Designing an antibody against a Mucilaginibacter signal peptidase

The starting design is an antibody Fv, paired heavy and light variable domains, set against an S26 family signal peptidase from Mucilaginibacter, possibly a single domain of it. Nothing here comes from a binding measurement: every structure and effect is a prediction.

Target sequence: MNKDIWLGLLHVKTINGNNDLGHAIGAVVNVAYRALDREDFLIVAKESFESFDFDVLGFEEIERGDLSVINADNAEKRNLLKRIAEGDEFAWGTFHTYSTE

Starting design: VH: EVQLQESGPSLVKPSQTLSLTCSVTGDSVSRKQLSWIRKFPGNKLEYMGYILKTGVINYHPSLKSRISITRDTSKNQYYLQLNSVTTEDTATYYCASGKHEVWGAGTTVTVSS VL: DIVLTQSPATLSVTPGDSVSLSCRASQSVGNSLHWYQQKSHESPRLLIKYASILMSGIPSRFSGSGSGTDFTLSINSVETEDFGMYFCQQMSMETSTFGGGTKLEIK

The two are predicted to dock like this:
């Protein structure tokens, strides 16, 4: 019962016919999930995206959802926290796509 | 081969809680996602929500205040609860697994005094 | 809230006719648009995923096309077993909605 909110920046690409990223090679997206710890967050986030035909290539900027820890200028992560506090089960931000590595 | 079977009451009174069970047998395909969908009289389908094998849940916003999706992994069963039902909740209820490749046979629930 | 509008509501055809069913989304859904068939007294059956990918075991007379907001399910030379309801669905991690359906019936 003592799950905290965790946030991270996921690096993803589409698989299995999913074309949500159009012609882009991949994307990065900030996400928030309730999880027991950092390792559980990685599992939860990866499984969630894979269930919707994304492959998770990496994780960055993983941190506990605490307004005193999250950079005050990171409006997107702070907004994701607010959405979960207001009742969302999880949240993710804007997919930032790229066409070259 | 994955098989799904819905079970529960066929009649529920207004203001009560509707409780349904989805029993899963067979292959591991169902372990990625289990969804609840209902079909109203007049052939309108409504997506209700899902639960993933990790326990991540998503609910349709219109139902969020009164729906609960849970599971018992030891019994390979998934549960739907819908609180405070009205006659507008009369529908055939389905569970579906994976990306909805496999559906249960459906169970018809009537909400009536 | 994404609304899917299917047209026509009813399509009356003779076996052997070729038909197209339309699904229009109120906003772009990329290719995350899926097609289902439901015959009387049966559960829905997934025909096409991601707008154009035919599911295993579905006859090749079915095809799908489109992206963004406009999608089409085509049936080349309708057979008697094809009569029933057809639904489109958009599905993302955060939301899912179904269209209102098209009834394909014998003329």
């Amino acid at each position: 019962m003592n799950k905290d909110i965790w946030l991270g920046l996921l690096h993803v690409k589409t698989i299995n016919g999913n074309n949500d990223l159009g012609h882009a090679i991949g994307a990065v997206v900030n996400v928030a999930y309730r999880a027991l710890d950092r390792e559980d967050f990685l599992i939860v986030a990866k499984e969630s995206f894979e269930s919707f035909d994304f492959d998770v290539l990496g994780f960055e900027e993983i941190e506990r959802g605490d307004l005193s820890v999250i950079n005050a200028d990171n409006a997107e992560k702070r907004n994701l926290l607010k959405r979960i506090a207001e009742g969302d089960e999880f949240a993710w931000g804007t997919f930032h796509t790229y066409s070259t590595e | 081969e994955v098989q799904l079977q819905e079970s529960g009451p066929s009649l529920v009174k207004p203001s009560q809680t509707l409780s349904l069970t989805c029993s899963v047998t067979g292959d591991s395909v169902s372990r990625k996602q289990l969804s609840w969908i209902r079909k109203f009289p007049g052939n309108k389908l409504e997506y209700m929500g899902y639960i993933l094998k990790t326990g991540v849940i998503n609910y349709h916003p219109s139902l969020k205040s009164r729906i609960s999706i849970t599971r018992d992994t030891s019994k390979n069963q998934y549960y739907l609860q819908l609180n405070s039902v009205t006659t507008e909740d009369t529908a055939t209820y389905y569970c579906a697994s994976g990306k909805h490749e496999v559906w249960g046979a459906g169970t018809t629930v009537t909400v009536s005094s | 809230d994404i609304v899917l509008t299917q047209s026509p509501a009813t399509l009356s055809v003779t076996p052997g006719d070729s038909v197209s069913l339309s699904c229009r989304a109120s906003q772009s859904v990329g290719n995350s648009l899926h097609w289902y068939q439901q015959k009387s007294h049966e559960s829905p059956r997934l025909l096409i995923k991601y707008a154009s990918i035919l599911m295993s075991g579905i006859p090749s007379r079915f095809s799908g096309s489109g992206s963004g907001t406009d999608f089409t399910l085509s049936i080349n030379s309708v057979e008697t077993e094809d009569f029933g309801m057809y639904f489109c669905q958009q599905m993302s991690m955060e939301t899912s909605t179904f269209g209102g359906g098209t009834k394909l019936e014998i003329k």

Numbering runs sequentially along each chain, and antibody residues are marked heavy or light. Heavy CDR-H2 lies along the target helix bearing V44, E47, S48 and S51, while heavy Y50, light M91 and light M93 gather around target F52. Light CDR-L1 and CDR-L2 meet the target loop from G17 to D20. Salt bridges join heavy K99, heavy K64 and light E94 to target D53, D88 and R83, respectively. Each variant is built on, and compared with, the best design so far, called the incumbent.

Light S32 hydrogen-bonds to target D20. What does light S32R do?

Result: Predicted affinity increases, and this variant becomes the incumbent. The arginine packs against target D20 and forms a salt bridge, so complementary charge is the likely benefit.

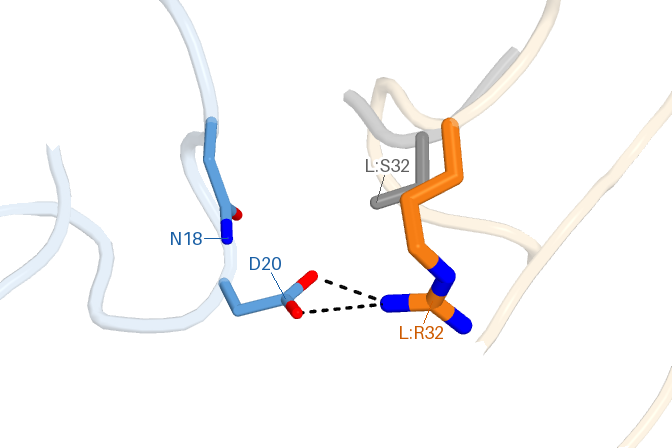
Light S32R near target N18 and D20, with the old side chain gray, the new one orange and target residues blue. Only one of the repeated predictions is pictured each time, with dashes for its possible hydrogen bonds; the text counts only contacts that most of the models share.

Heavy L52 rests on target E47 and S48, and light S92 grazes target F52. How do heavy L52Y and light S92P fare together?

Result: The pair is far less likely to bind, by the model, and is dropped. No reliable binding arrangement emerges, so there are no contacts to interpret. Tyrosine might crowd the helix, or proline might distort CDR-L3.

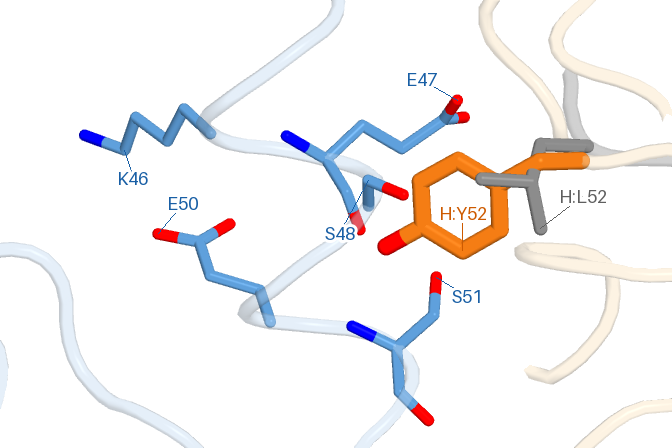
Heavy L52Y, laid onto the earlier design's pose, beside target E47, S48 and S51.

Light N31 packs on target N19 and hydrogen-bonds to the backbone of target G17 and N19. What follows from light N31D?

Result: The mutation is expected to reduce affinity and is not kept. Aspartate still packs and hydrogen-bonds with target N19, but the backbone bonds disappear, while heavy K32 gains a bond to target S51. Aspartate lacks asparagine's side-chain hydrogen donor and brings negative charge near target D20, both plausible costs.

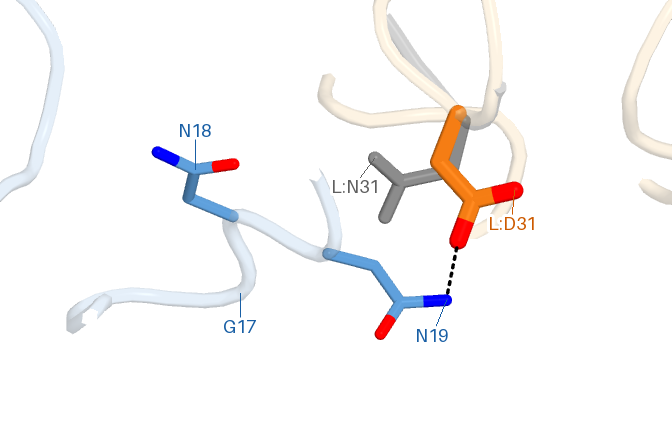
Light N31D beside target G17, N18 and N19.

Heavy Q33 only brushes target S51 and F52, as framework residue light K49 does target N16. What about heavy Q33I with light K49Y?

Result: This variant is predicted to bind better, and both mutations carry forward. Isoleucine packs on target S51 and F52, while the tyrosine remains peripheral. Nonpolar packing against the phenylalanine is a reasonable explanation, though neither mutation is tested alone.

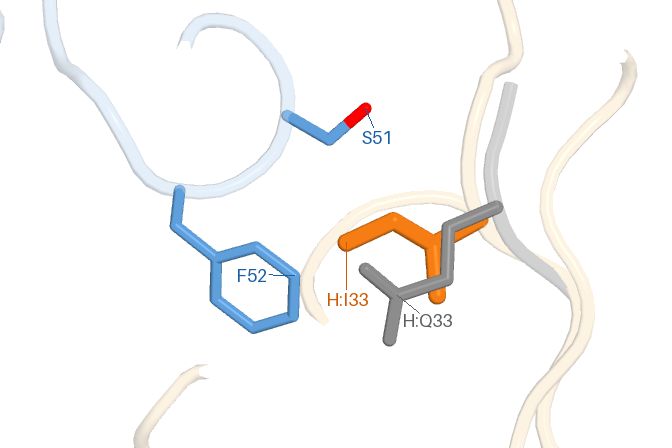
Heavy Q33I beside target S51 and F52.

Light Y49 skims target N16. Light Y50 covers target N16, G17, N18 and D53, hydrogen-bonding to the last. What happens with light Y49S and light Y50W?

Result: Predicted affinity decreases, so the incumbent stays. Serine makes no lasting contact, and heavy I57 leaves target E89. Tryptophan keeps most of tyrosine's contacts and bonds to the backbone of target N16, so the contacts offer no clear culprit.

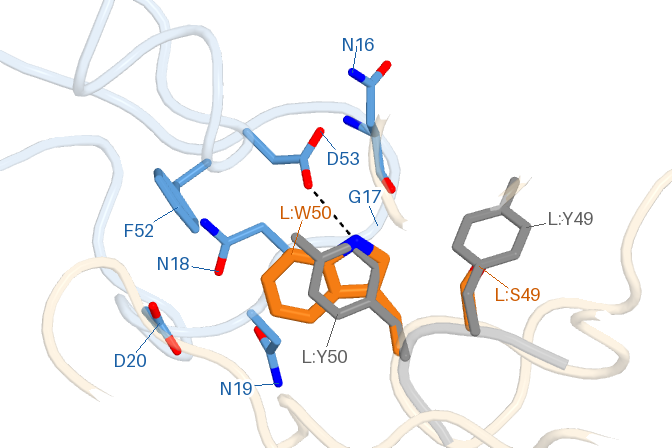
Light Y50W and Y49S, with the target's N16 to D20 loop, F52 and D53.

Heavy T54 packs on target V44 and E47 and hydrogen-bonds to the latter, while light R32 pairs with target D20. Where do heavy T54S and light R32S lead?

Result: The combination is predicted to weaken binding and is set aside. Heavy S54 keeps the hydrogen bonds but stops packing on target E47, and light S32 trades the salt bridge for a hydrogen bond. Undoing the earlier arginine gain probably explains at least part of the loss.

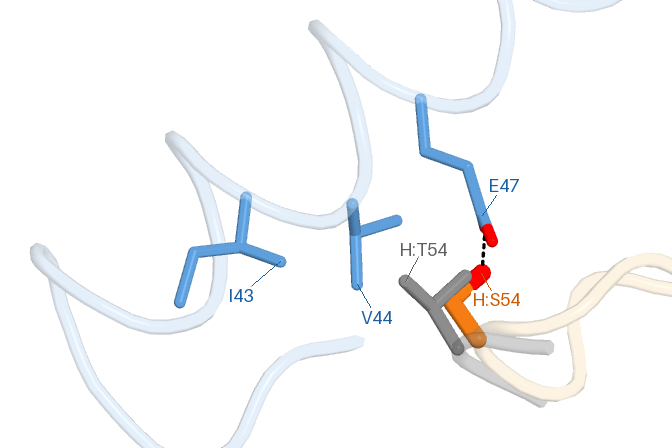
Heavy T54S beside target I43, V44 and E47.

Heavy I57 packs on target E89. What does removing its side chain with heavy I57G do?

Result: Predicted affinity is about the same, and the incumbent remains. Glycine hardly reaches target E89 or F90, heavy L52 shifts from target E47 toward S51, and heavy K32 loses its salt bridge to target E50. The isoleucine's packing appears dispensable.

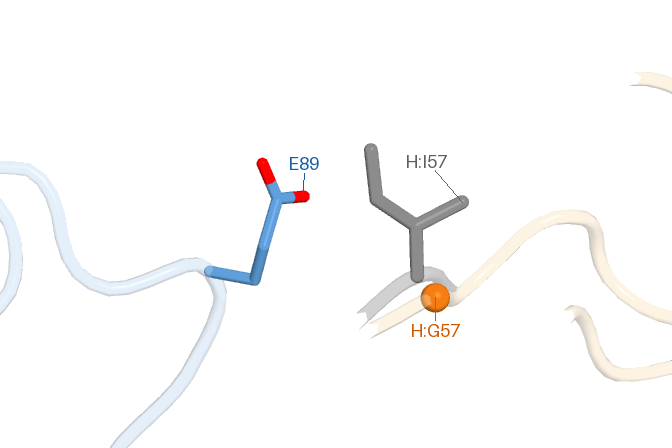
Heavy I57G beside target E89.

Heavy L52 sits on target E47 and S48, and heavy Y59 lightly touches target E89. How does the design respond to heavy L52F and heavy Y59S?

Result: It is predicted to bind worse, and neither mutation stays. Phenylalanine packs on target S48, S51 and F52, while serine has no steady partner. Heavy I33 loses target S51 and heavy V56 loses target Y33, so the ring may be displacing its neighbours.

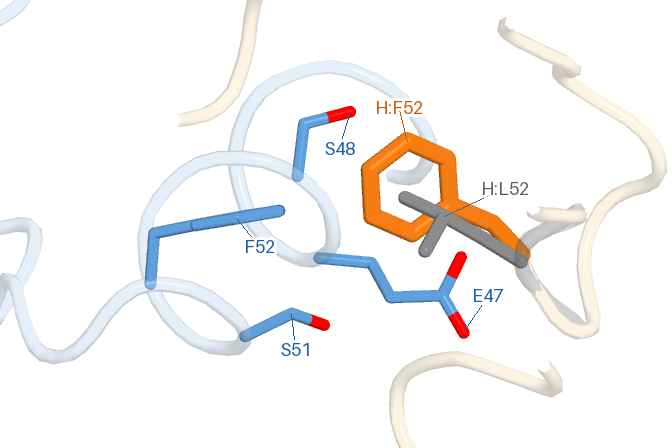
Heavy L52F beside target E47, S48, S51 and F52.

Heavy I33 lies against target S51 and F52, and light R32 bridges to target D20. What comes of heavy I33H plus light R32S?

Result: The variant is less likely to bind, by the model, and is discarded. Histidine only skims target S51, and serine again replaces the salt bridge with a hydrogen bond. The loss fits a preference for nonpolar packing at target F52, but giving up arginine could explain it alone.

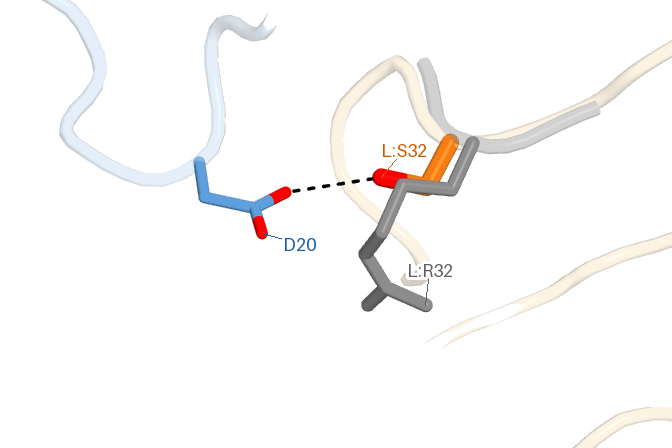
Light R32S beside target D20.

With heavy L52 on target E47 and S48, and light R32 on target D20, what do heavy L52F and light R32K bring?

Result: They are expected to reduce affinity, leaving the incumbent in place. Phenylalanine again reaches target F52. Lysine keeps the salt bridge and hydrogen-bonds to target N18 and N19, but lacks arginine's packing on target D20, and light N31 loses its bond to the backbone of target N19. Every variant with a ring at heavy 52 has fared worse, suggesting limited room, though each carries another mutation.

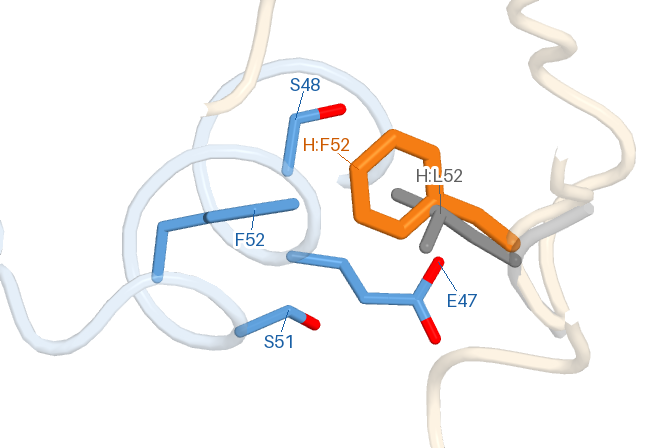
Heavy L52F with target E47, S48, S51 and F52.

Heavy I57 touches target E89, and light M93 nestles among target F49, F52, F90 and W92. What is the effect of heavy I57F with light M93F?

Result: The pair is predicted to strengthen binding and becomes the incumbent. Heavy F57 still packs on target E89. Light F93 gives up target F49 but keeps F52, F90 and W92. A rigid ring may suit this aromatic cluster better than flexible methionine, although the two contributions cannot be separated.

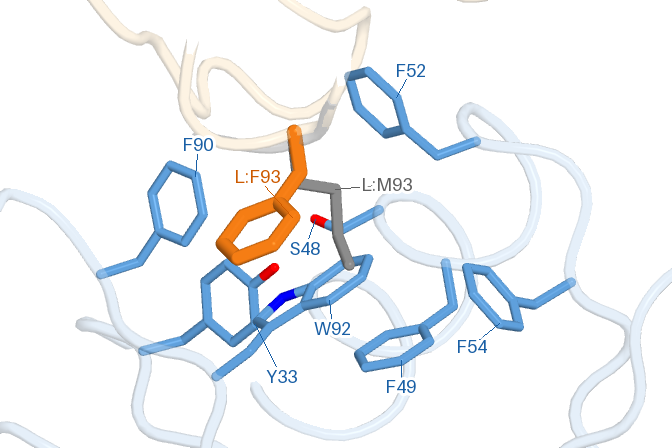
Light M93F among target aromatic residues including F49, F52, F90 and W92.

Heavy T54 contacts target V44 and E47, and light F93 occupies that aromatic cluster. What about heavy T54H and light F93Y?

Result: Predicted affinity is essentially unchanged, so the incumbent holds. Histidine retains the hydrogen bonds to target E47 and packs on I43 instead of V44, while tyrosine keeps the same aromatic partners. Both substitutions seem tolerated, unless their effects cancel.

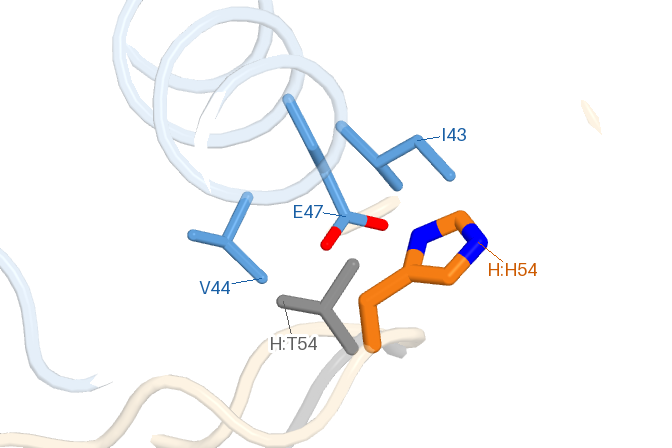
Heavy T54H beside target I43, V44 and E47.

Heavy K32 bridges to target E50 and packs on S51, while light N31 bonds to the backbone of target G17 and N19. How do heavy K32R and light N31D fare?

Result: Predicted affinity decreases sharply, and both are dropped. Arginine preserves the salt bridge and adds packing on target E50, whereas aspartate again forfeits the backbone bonds. Light N31D was unfavorable alone and probably contributes, but the contacts do not explain the larger drop.

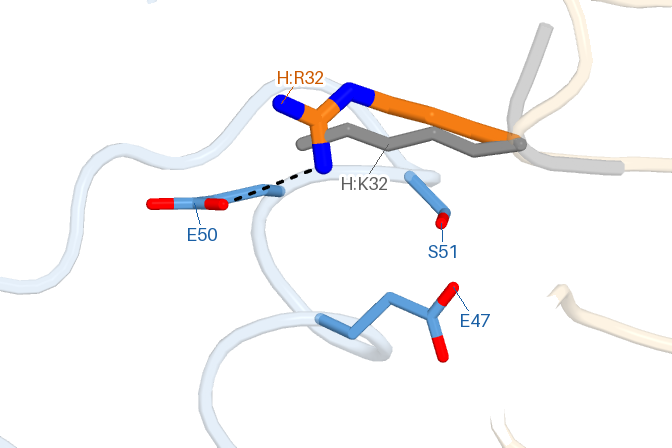
Heavy K32R beside target E47, E50 and S51.

Heavy Y50 packs on target F52, and heavy F57 on target E89. What happens with heavy Y50L and heavy F57L?

Result: The variant is predicted to bind far worse and is not kept. Both leucines retain those partners, though heavy V56 loses target F90 and other contacts shift. This hardly accounts for so large a loss. Since heavy 57 tolerated glycine earlier, suspicion falls on removing the ring at heavy 50, but that is unproven.

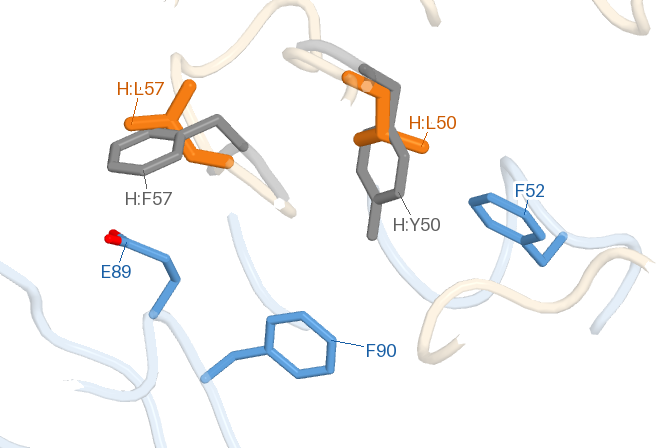
Heavy F57L and Y50L with target F52, E89 and F90.

Light Y50 spans target N16 to N18 and D53, while light M91 just grazes target F52. What do light Y50N and light M91L do?

Result: They are expected to reduce affinity greatly, and the incumbent stands. Asparagine offers only a hydrogen bond to the backbone of target N16, leucine makes no stable contact, and light R32 stops packing on target D20. Losing tyrosine's broad surface and its bond to target D53 is a likely cause.

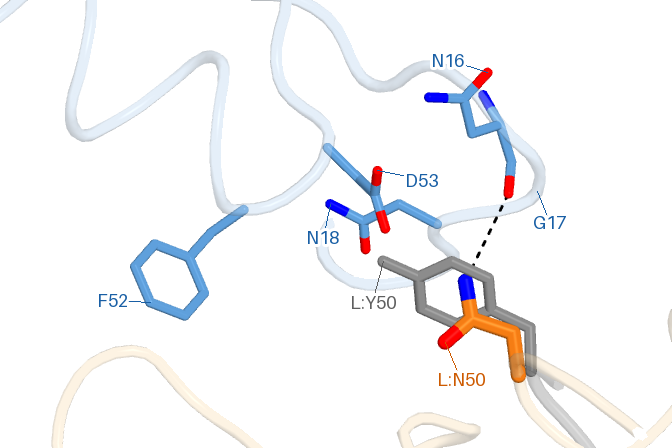
Light Y50N with target N16, G17, N18, F52 and D53.

The best design overall carries heavy Q33I and I57F with light S32R, K49Y and M93F. It is predicted to bind far better than the starting design, and its interface is modelled with confidence.

Final design: VH: EVQLQESGPSLVKPSQTLSLTCSVTGDSVSRKILSWIRKFPGNKLEYMGYILKTGVFNYHPSLKSRISITRDTSKNQYYLQLNSVTTEDTATYYCASGKHEVWGAGTTVTVSS VL: DIVLTQSPATLSVTPGDSVSLSCRASQSVGNRLHWYQQKSHESPRLLIYYASILMSGIPSRFSGSGSGTDFTLSINSVETEDFGMYFCQQMSFETSTFGGGTKLEIK

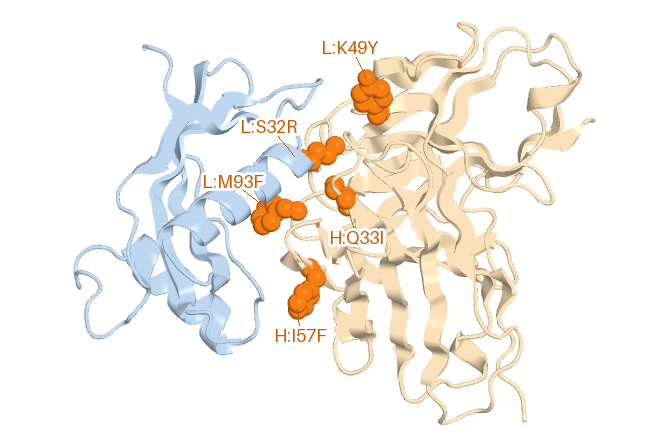
The whole final complex, with the target pale blue, the antibody pale orange and side chains that differ from the start as orange spheres.

What, then, does this target want? The predictions favor nonpolar and aromatic packing around target F52, F90 and W92, supplied by isoleucine at heavy 33, tyrosine at heavy 50 and phenylalanine or tyrosine at light 93. Along the target's N16 to D20 loop, they favor arginine at light 32 for charge, asparagine at light 31 for backbone hydrogen bonds, and tyrosine at light 50, which also reaches target D53. Against the helix, the best design keeps leucine at heavy 52 and hydrogen bonds from heavy 54 to target E47, with heavy K32 and K99 meeting target E50 and D53. Heavy 57 appears more forgiving.

The predictions argue most directly against aspartate at light 31 and serine at light 32. On the less certain evidence of paired mutations, they also discourage rings at heavy 52 and smaller replacements for the tyrosine at position 50 of either chain.